# Substitutions in a nanobody against a LysR-type helix-turn-helix protein

A leucine on a strand of the target offered the starting binder both a side chain to pack against and a backbone for hydrogen bonding. The target was an HTH lysR-type domain-containing protein from Pararhodobacter oceanensis, and the binder was a 124-residue nanobody (VHH). Nothing was measured experimentally; all structures and binding effects were computational predictions.

Target sequence: MNDAQRDYDIARLRTFVAIVKTGDLQAAAEQLKTSHAQVSVRLRSLEDHWGVELFKRTPSGMILTAAGAALLPKARAILAESNPNPIRKRHDPGG

Starting nanobody: QVQLQESGGGLVQAGGSLRLSCAASEHTSSRGIGGWFRQAPGKEREFVAAIRWSDGSTYYADSVKGRFTISRDNAKRTQYLQMSSLKPEDTAVYYCAAGEVPVFSDETGAYDYWGQGTQVTVSS

Residues were numbered sequentially along each chain, not by an antibody scheme. That leucine, target L64, met binder V103, F104 and S105 in CDR3. Binder V101 and P102 lay against the target helix bearing V20, and binder E107 against target A66 and A69. Each step modified the working design, the best obtained up to that point.

## Step 1: R31T/E107L

With R31T/E107L, predicted binding went down. Binder R31 in CDR1 had hydrogen-bonded to the backbone of target K21, and E107 in CDR3 had rested on target A66 and A69. The variant could not be placed reliably on the target, and neither substitution could be blamed alone. The starting sequence was kept.

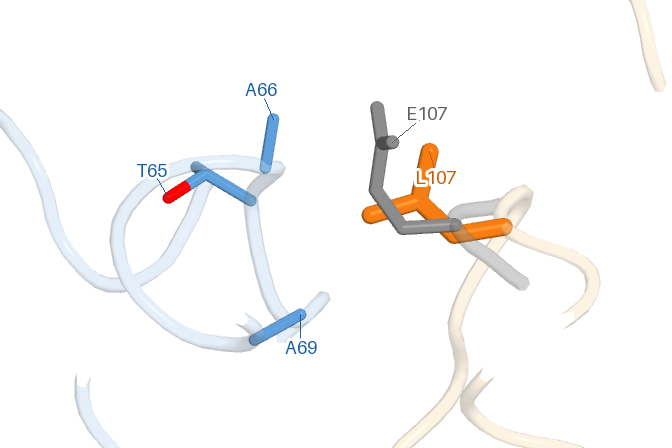
Binder E107L near target T65, A66 and A69, with the old side chain gray, the new one orange and target residues blue. Here and below, any dashes link polar atoms that lie close in one sampled model; a bond that most other predictions lack is treated as absent in the text.

## Step 2: Y59E

Y59E appeared to leave predicted affinity lower and was dropped. The CDR2 tyrosine had packed against target I63, whereas the glutamate variant had no dependable binding geometry. A charged carboxylate was probably a poor replacement for an aromatic ring beside this hydrophobic side chain.

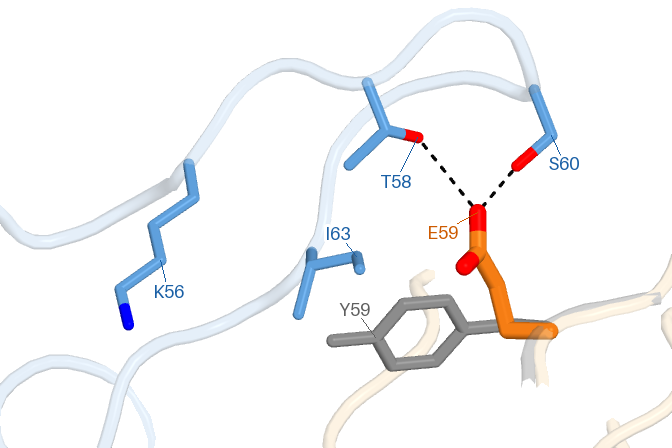
Binder Y59E with target K56, T58, S60 and I63.

## Step 3: A110I

In the case of A110I, modelled binding improved, and the substitution entered the working design. The CDR3 alanine had grazed target L64 and A69; isoleucine made similarly faint contact with target L64 and L72. Meanwhile, binder D106 lost its salt bridge to target K56. A larger aliphatic group may have suited this nonpolar patch, but the contacts did not clearly explain the gain.

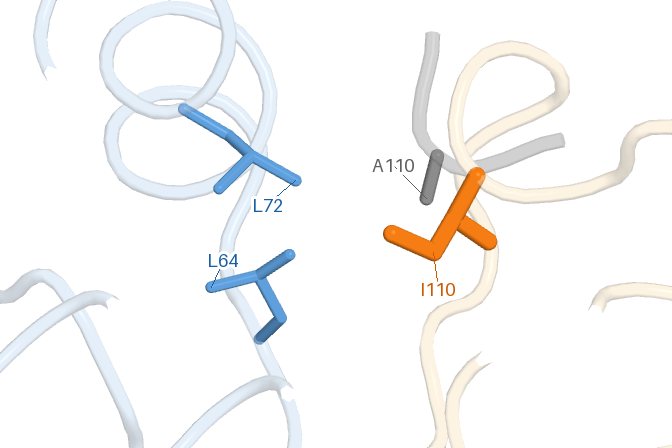
Binder A110I with target L64 and L72.

## Step 4: F104G

Following F104G, the nanobody was predicted to bind far less tightly. Binder F104 had covered target I63 and formed a backbone-to-backbone hydrogen bond with target L64. No reliable complex emerged with glycine, which plausibly both removed the packing and made this stretch of CDR3 too flexible. Phenylalanine was retained.

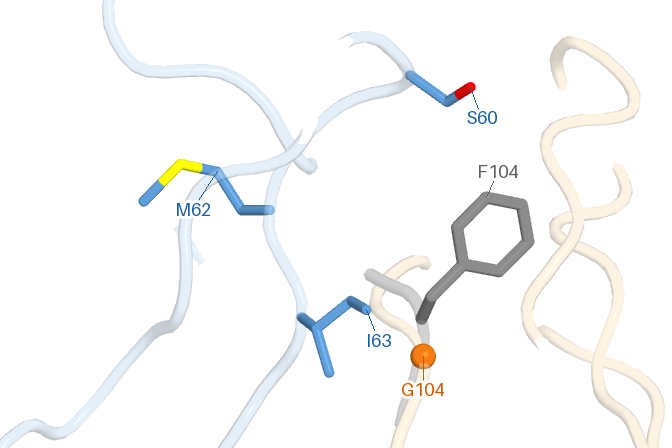
Binder F104G with target S60, M62 and I63.

## Step 5: V103S/E107Q

With V103S/E107Q, computed binding fell sharply, and the pair was discarded. Binder V103 had nestled among target V20, F55 and L64, while binder E107 lay on target A66 and A69. The variant's placement was uncertain. A small polar serine would be expected to fit that hydrophobic cluster poorly, although its effect was not separated from that of glutamine.

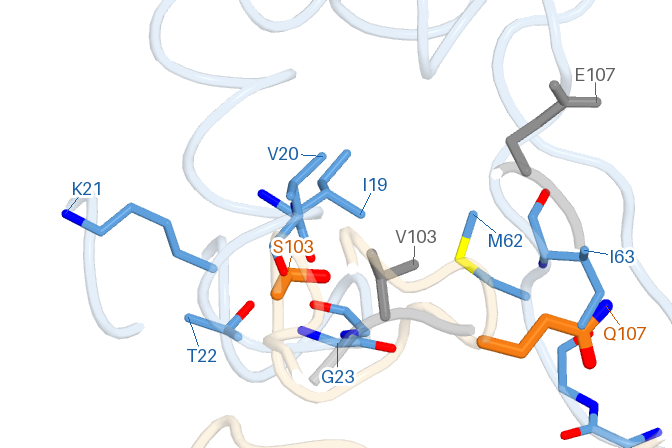
Binder V103S/E107Q overlaid on the earlier pose, with target I19 to D24 and S60 to I63.

## Step 6: S105F

S105F seemed to leave predicted affinity much lower and was not kept. Binder S105 had sat against target L64 and hydrogen-bonded to its backbone; with phenylalanine, no convincing arrangement was found. The ring lacked a hydroxyl and was probably too bulky for a position so near the target strand.

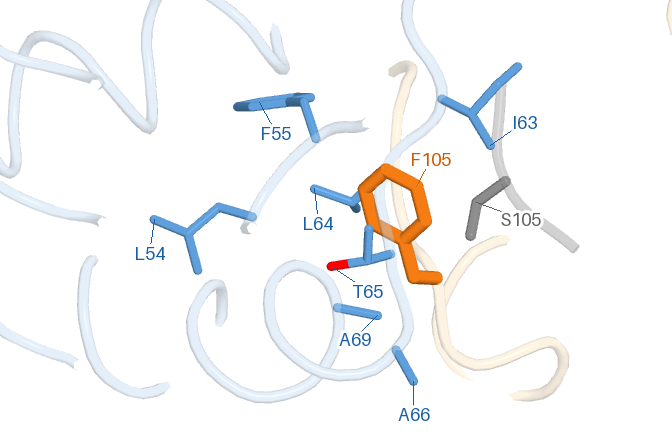
Binder S105F overlaid on the earlier pose, with target residues including F55, L64 and A66.

## Step 7: R52H

As for R52H, modelled binding became far worse, so arginine stayed. This CDR2 residue had made no persistent contact with the target, yet the histidine variant could not be positioned with confidence. The contacts did not explain the loss, though an indirect role in supporting the binding loops was possible.

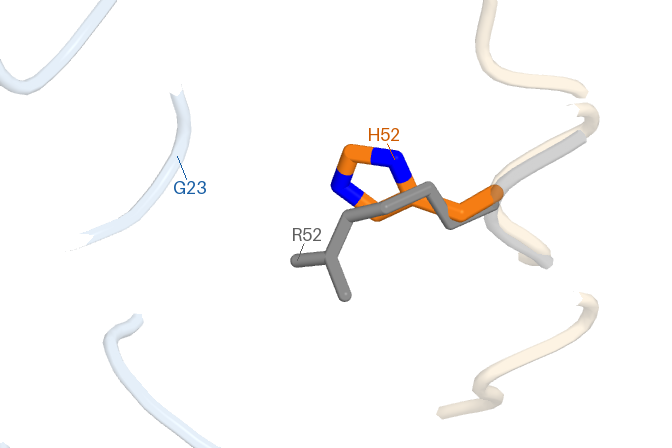
Binder R52H overlaid on the earlier pose, with target G23.

## Step 8: F104L/S105T

After F104L/S105T, the nanobody was expected to bind more tightly, and both substitutions joined A110I in the working design. Like phenylalanine, binder L104 packed against target I63 and paired with the backbone of target L64. Binder T105 preserved serine's hydrogen bond to that backbone, though not its packing in this model.

Elsewhere, binder Y59 gained a hydrogen bond to target K56, binder E107 reached target T65, and binder I110 settled against target A69. The pair conserved a hydrophobic side chain followed by a hydroxyl, and may together have seated the binder more favorably.

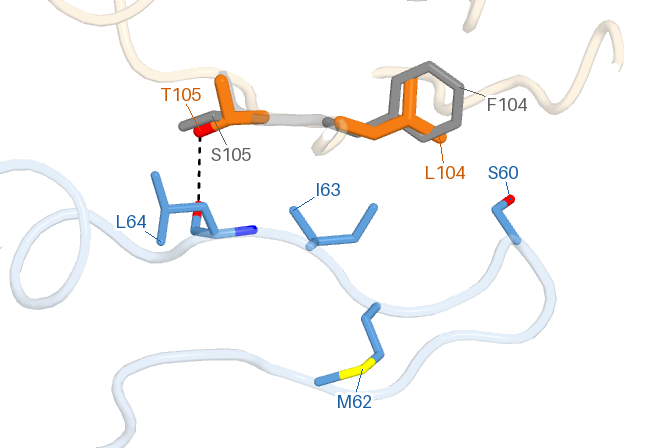
Binder F104L/S105T with target S60, M62, I63 and L64.

## Step 9: V103Y

With V103Y, predicted binding dropped steeply, and valine was retained. Its packing against target V20, F55 and L64 gave way to a complex too uncertain to interpret. This single substitution showed that position 103 was sensitive in its own right, presumably because the hydrophobic recess could not accommodate a large ring with a polar tip.

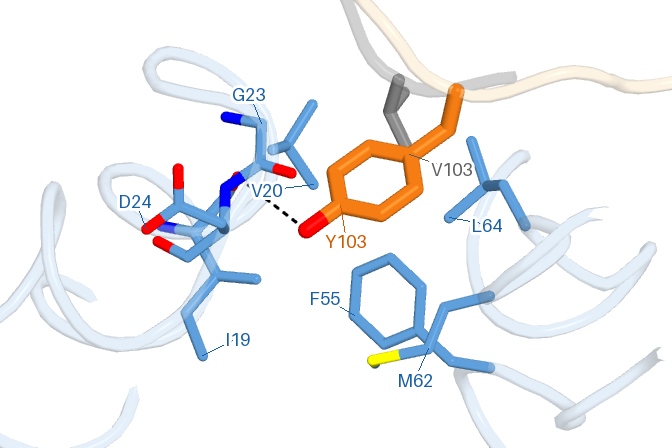
Binder V103Y with target residues including V20, F55 and L64.

## Step 10: V103N/L104R

V103N/L104R appeared to leave computed affinity far lower and was rejected. Binder V103 had contacted target V20, F55 and L64, and binder L104 had lain on target I63. The variant had no well-defined bound position. Placing an amide and a charge against these nonpolar surfaces was probably costly, but their shares could not be distinguished.

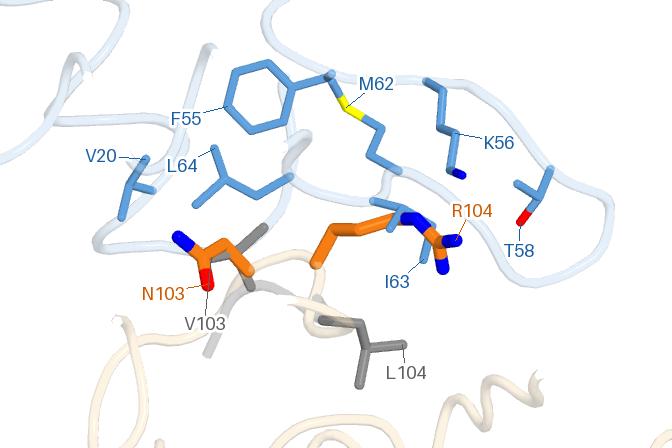
Binder V103N/L104R overlaid on the earlier pose, with target residues including V20, F55, I63 and L64.

## Step 11: V103L/L104R

For V103L/L104R, modelled binding worsened greatly, and the working design stood. Neither the packing around target V20 and I63 nor the backbone bond to target L64 could be reliably recovered. Keeping binder position 103 hydrophobic was thus insufficient alongside arginine; the charge, leucine's different shape, or both may have been responsible.

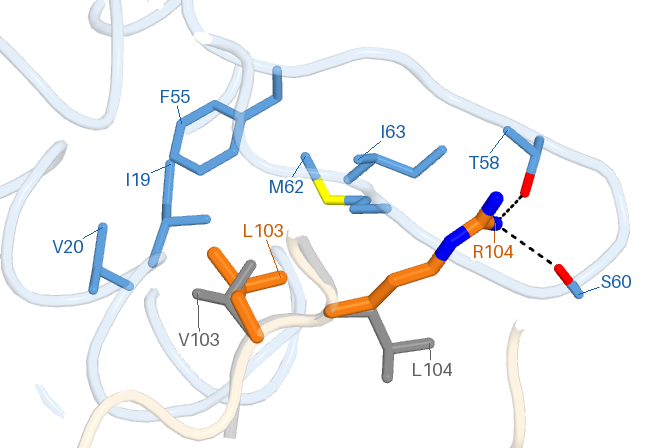
Binder V103L/L104R with target residues including V20, F55 and I63.

## Step 12: W53L

Following W53L, the nanobody was predicted to bind about as tightly as the working design, which was left unchanged. Neither tryptophan nor leucine at this CDR2 position touched the target consistently. The hydrogen bond from binder R31 to target K21 disappeared, suggesting that it contributed little.

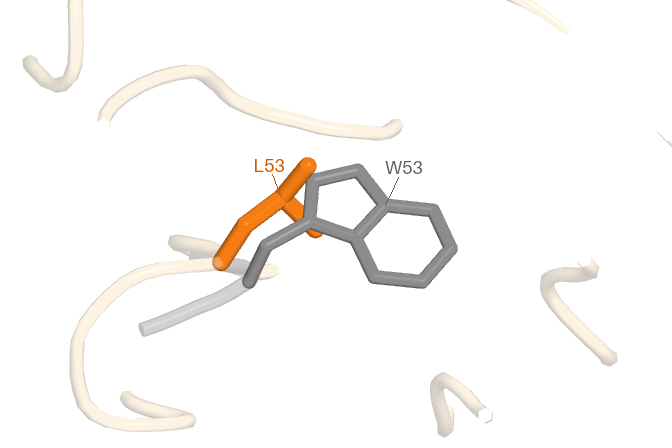
Binder W53L, with no target residue close enough to be drawn.

## Step 13: V103S/T105S

With V103S/T105S, computed binding went down markedly, and neither substitution was kept. Binder V103 had occupied the hydrophobic recess and T105 had bonded to the backbone of target L64, but the variant yielded no trustworthy complex. Serine had served at 105 in earlier designs, so the loss of valine was the likelier cause.

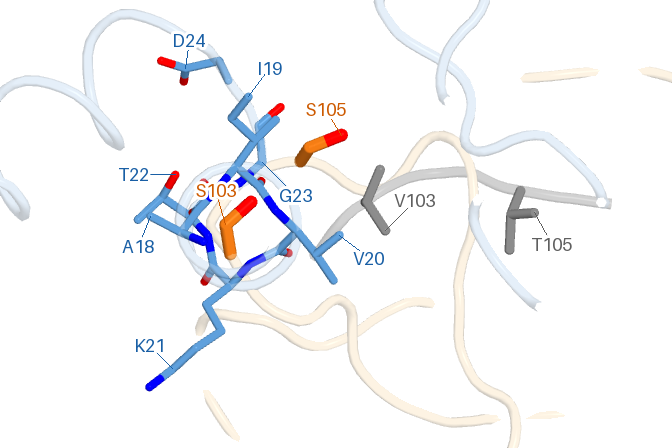
Binder V103S/T105S overlaid on the earlier pose, with target A18 to D24.

## Step 14: T58H/T105I

T58H/T105I seemed to leave predicted affinity much lower and was set aside. Binder T58 in CDR2 had made a backbone hydrogen bond to target S60, and binder T105 had bonded to target L64. The new contacts could not be established. Isoleucine kept threonine's branching but lacked its hydroxyl, a plausible cause, although histidine may also have contributed.

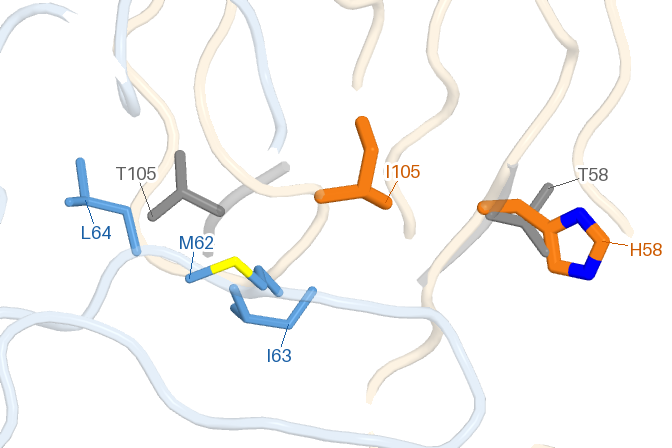
Binder T58H/T105I overlaid on the earlier pose, with target M62, I63 and L64.

## Step 15: Y59I

When it came to Y59I, modelled binding got worse, and tyrosine remained. Isoleucine still packed against target I63 but could not hydrogen-bond to target K56. Binder L104 also lost its packing on target I63, and binder R31 its bond to target K21. Together with Y59E, this suggested that the position benefited from both tyrosine's ring and its hydroxyl.

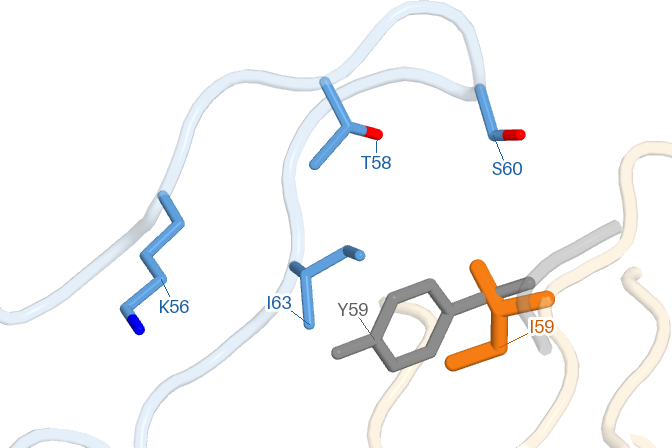
Binder Y59I with target K56, T58, S60 and I63.

## Step 16: V103M/L104F

After V103M/L104F, the nanobody was expected to bind far less tightly, and the pair was dropped. Binder M103 kept valine's contacts and extended to target I19, G23, M62 and I63, while binder F104 made the same contacts as leucine. However, binder R31 and Y59 lost their hydrogen bonds to target K21 and K56, and binder E107 left target T65. Since phenylalanine had been tolerated earlier, the longer methionine may have shifted the binder, broadening local contact at the expense of the surrounding interface.

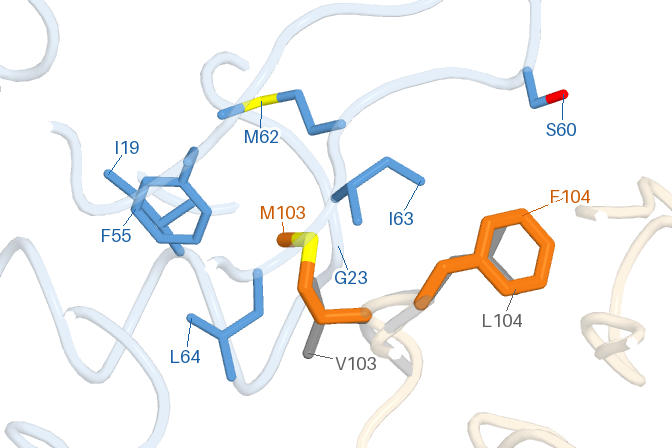
Binder V103M/L104F with target residues including I19, F55, M62 and I63.

## Step 17: G32K/P102A

With G32K/P102A, predicted binding rose greatly, and both substitutions entered the working design. Position 32 in CDR1 had no lasting target contact before or after. In CDR3, P102 had packed against target K21 and T22; alanine still touched T22 and formed backbone-to-backbone hydrogen bonds with target V20 and K21. Binder V103 gained a backbone bond to target V20 and binder V101 gained packing on target K21, although binder R31 lost its bond there.

Proline has no amide hydrogen and restricts the backbone, so its removal plausibly let the loop bond to the end of the target helix. A contribution from lysine could not be excluded.

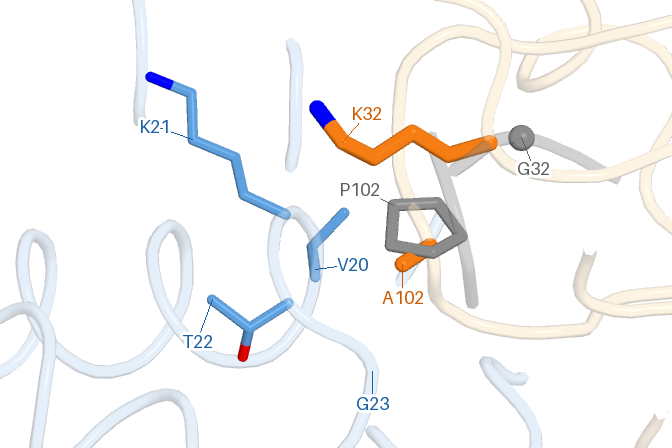
Binder G32K/P102A with target V20, K21, T22 and G23.

## Step 18: S29D/S57I

S29D/S57I appeared to leave computed affinity about where it was, and was not adopted. Position 29 in CDR1 made no stable target contact as either residue. In CDR2, I57 packed against target S60, which serine had only brushed. Added nonpolar contact with a small polar loop residue apparently offered little.

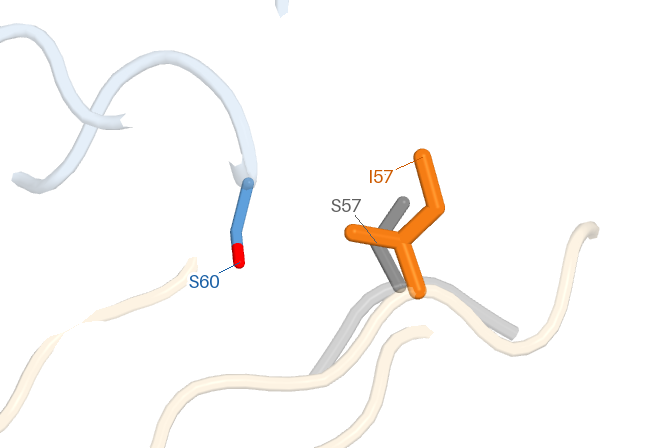
Binder S57I with target S60.

## Step 19: T105W/E107M

In the case of T105W/E107M, modelled binding became much worse, and the pair was discarded. Binder T105 had touched and hydrogen-bonded to target L64, and binder E107 had lain along target T65, A66 and A69. No credible placement was obtained for the variant. Tryptophan probably posed the same problem as phenylalanine at 105, though methionine's effect was not isolated.

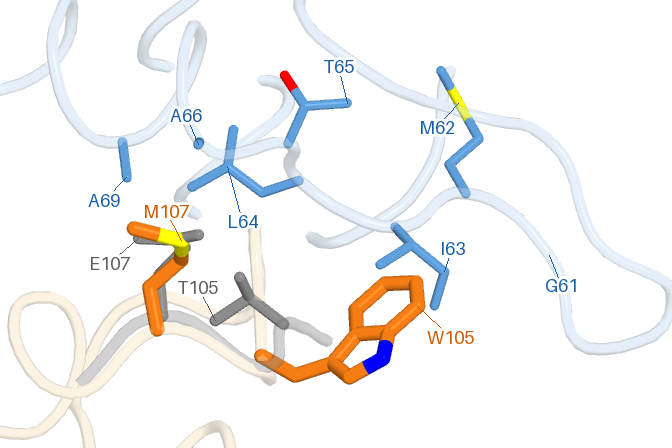
Binder T105W/E107M overlaid on the earlier pose, with target G61 to A66 and A69.

## The design carrying G32K/P102A/F104L/S105T/A110I

The best design overall arose in step 17. Its interface was modelled with confidence, and it was predicted to bind far better than the starting nanobody.

Final sequence: QVQLQESGGGLVQAGGSLRLSCAASEHTSSRKIGGWFRQAPGKEREFVAAIRWSDGSTYYADSVKGRFTISRDNAKRTQYLQMSSLKPEDTAVYYCAAGEVAVLTDETGIYDYWGQGTQVTVSS

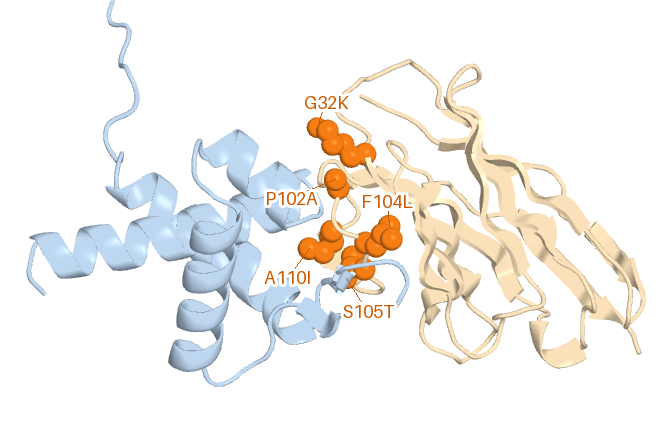
The final complex, with the target pale blue, the binder pale orange and side chains differing from the start as orange spheres.

The predictions favored a CDR3 that hydrogen-bonded to the target backbone at V20, K21 and L64 while covering the hydrophobic surface between them. Binder positions 102 to 105 formed this core. The preferred residues were alanine at 102 (introduced together with K32), a compact valine at 103, a hydrophobic residue such as leucine at 104, and a small hydroxyl-bearing residue such as threonine at 105.

Around the core, the predictions favored binder tyrosine at 59, spanning target K56 and I63, and isoleucine at 110, near target L64 and A69. Binder T58, V101 and E107 added contacts, but none was varied alone. The models disfavored glycine at 104, aromatic bulk at 103 or 105, and histidine in place of binder R52. Every variant that replaced V103 or put arginine at 104 was predicted to bind far worse, even when the new side chain touched more of the target.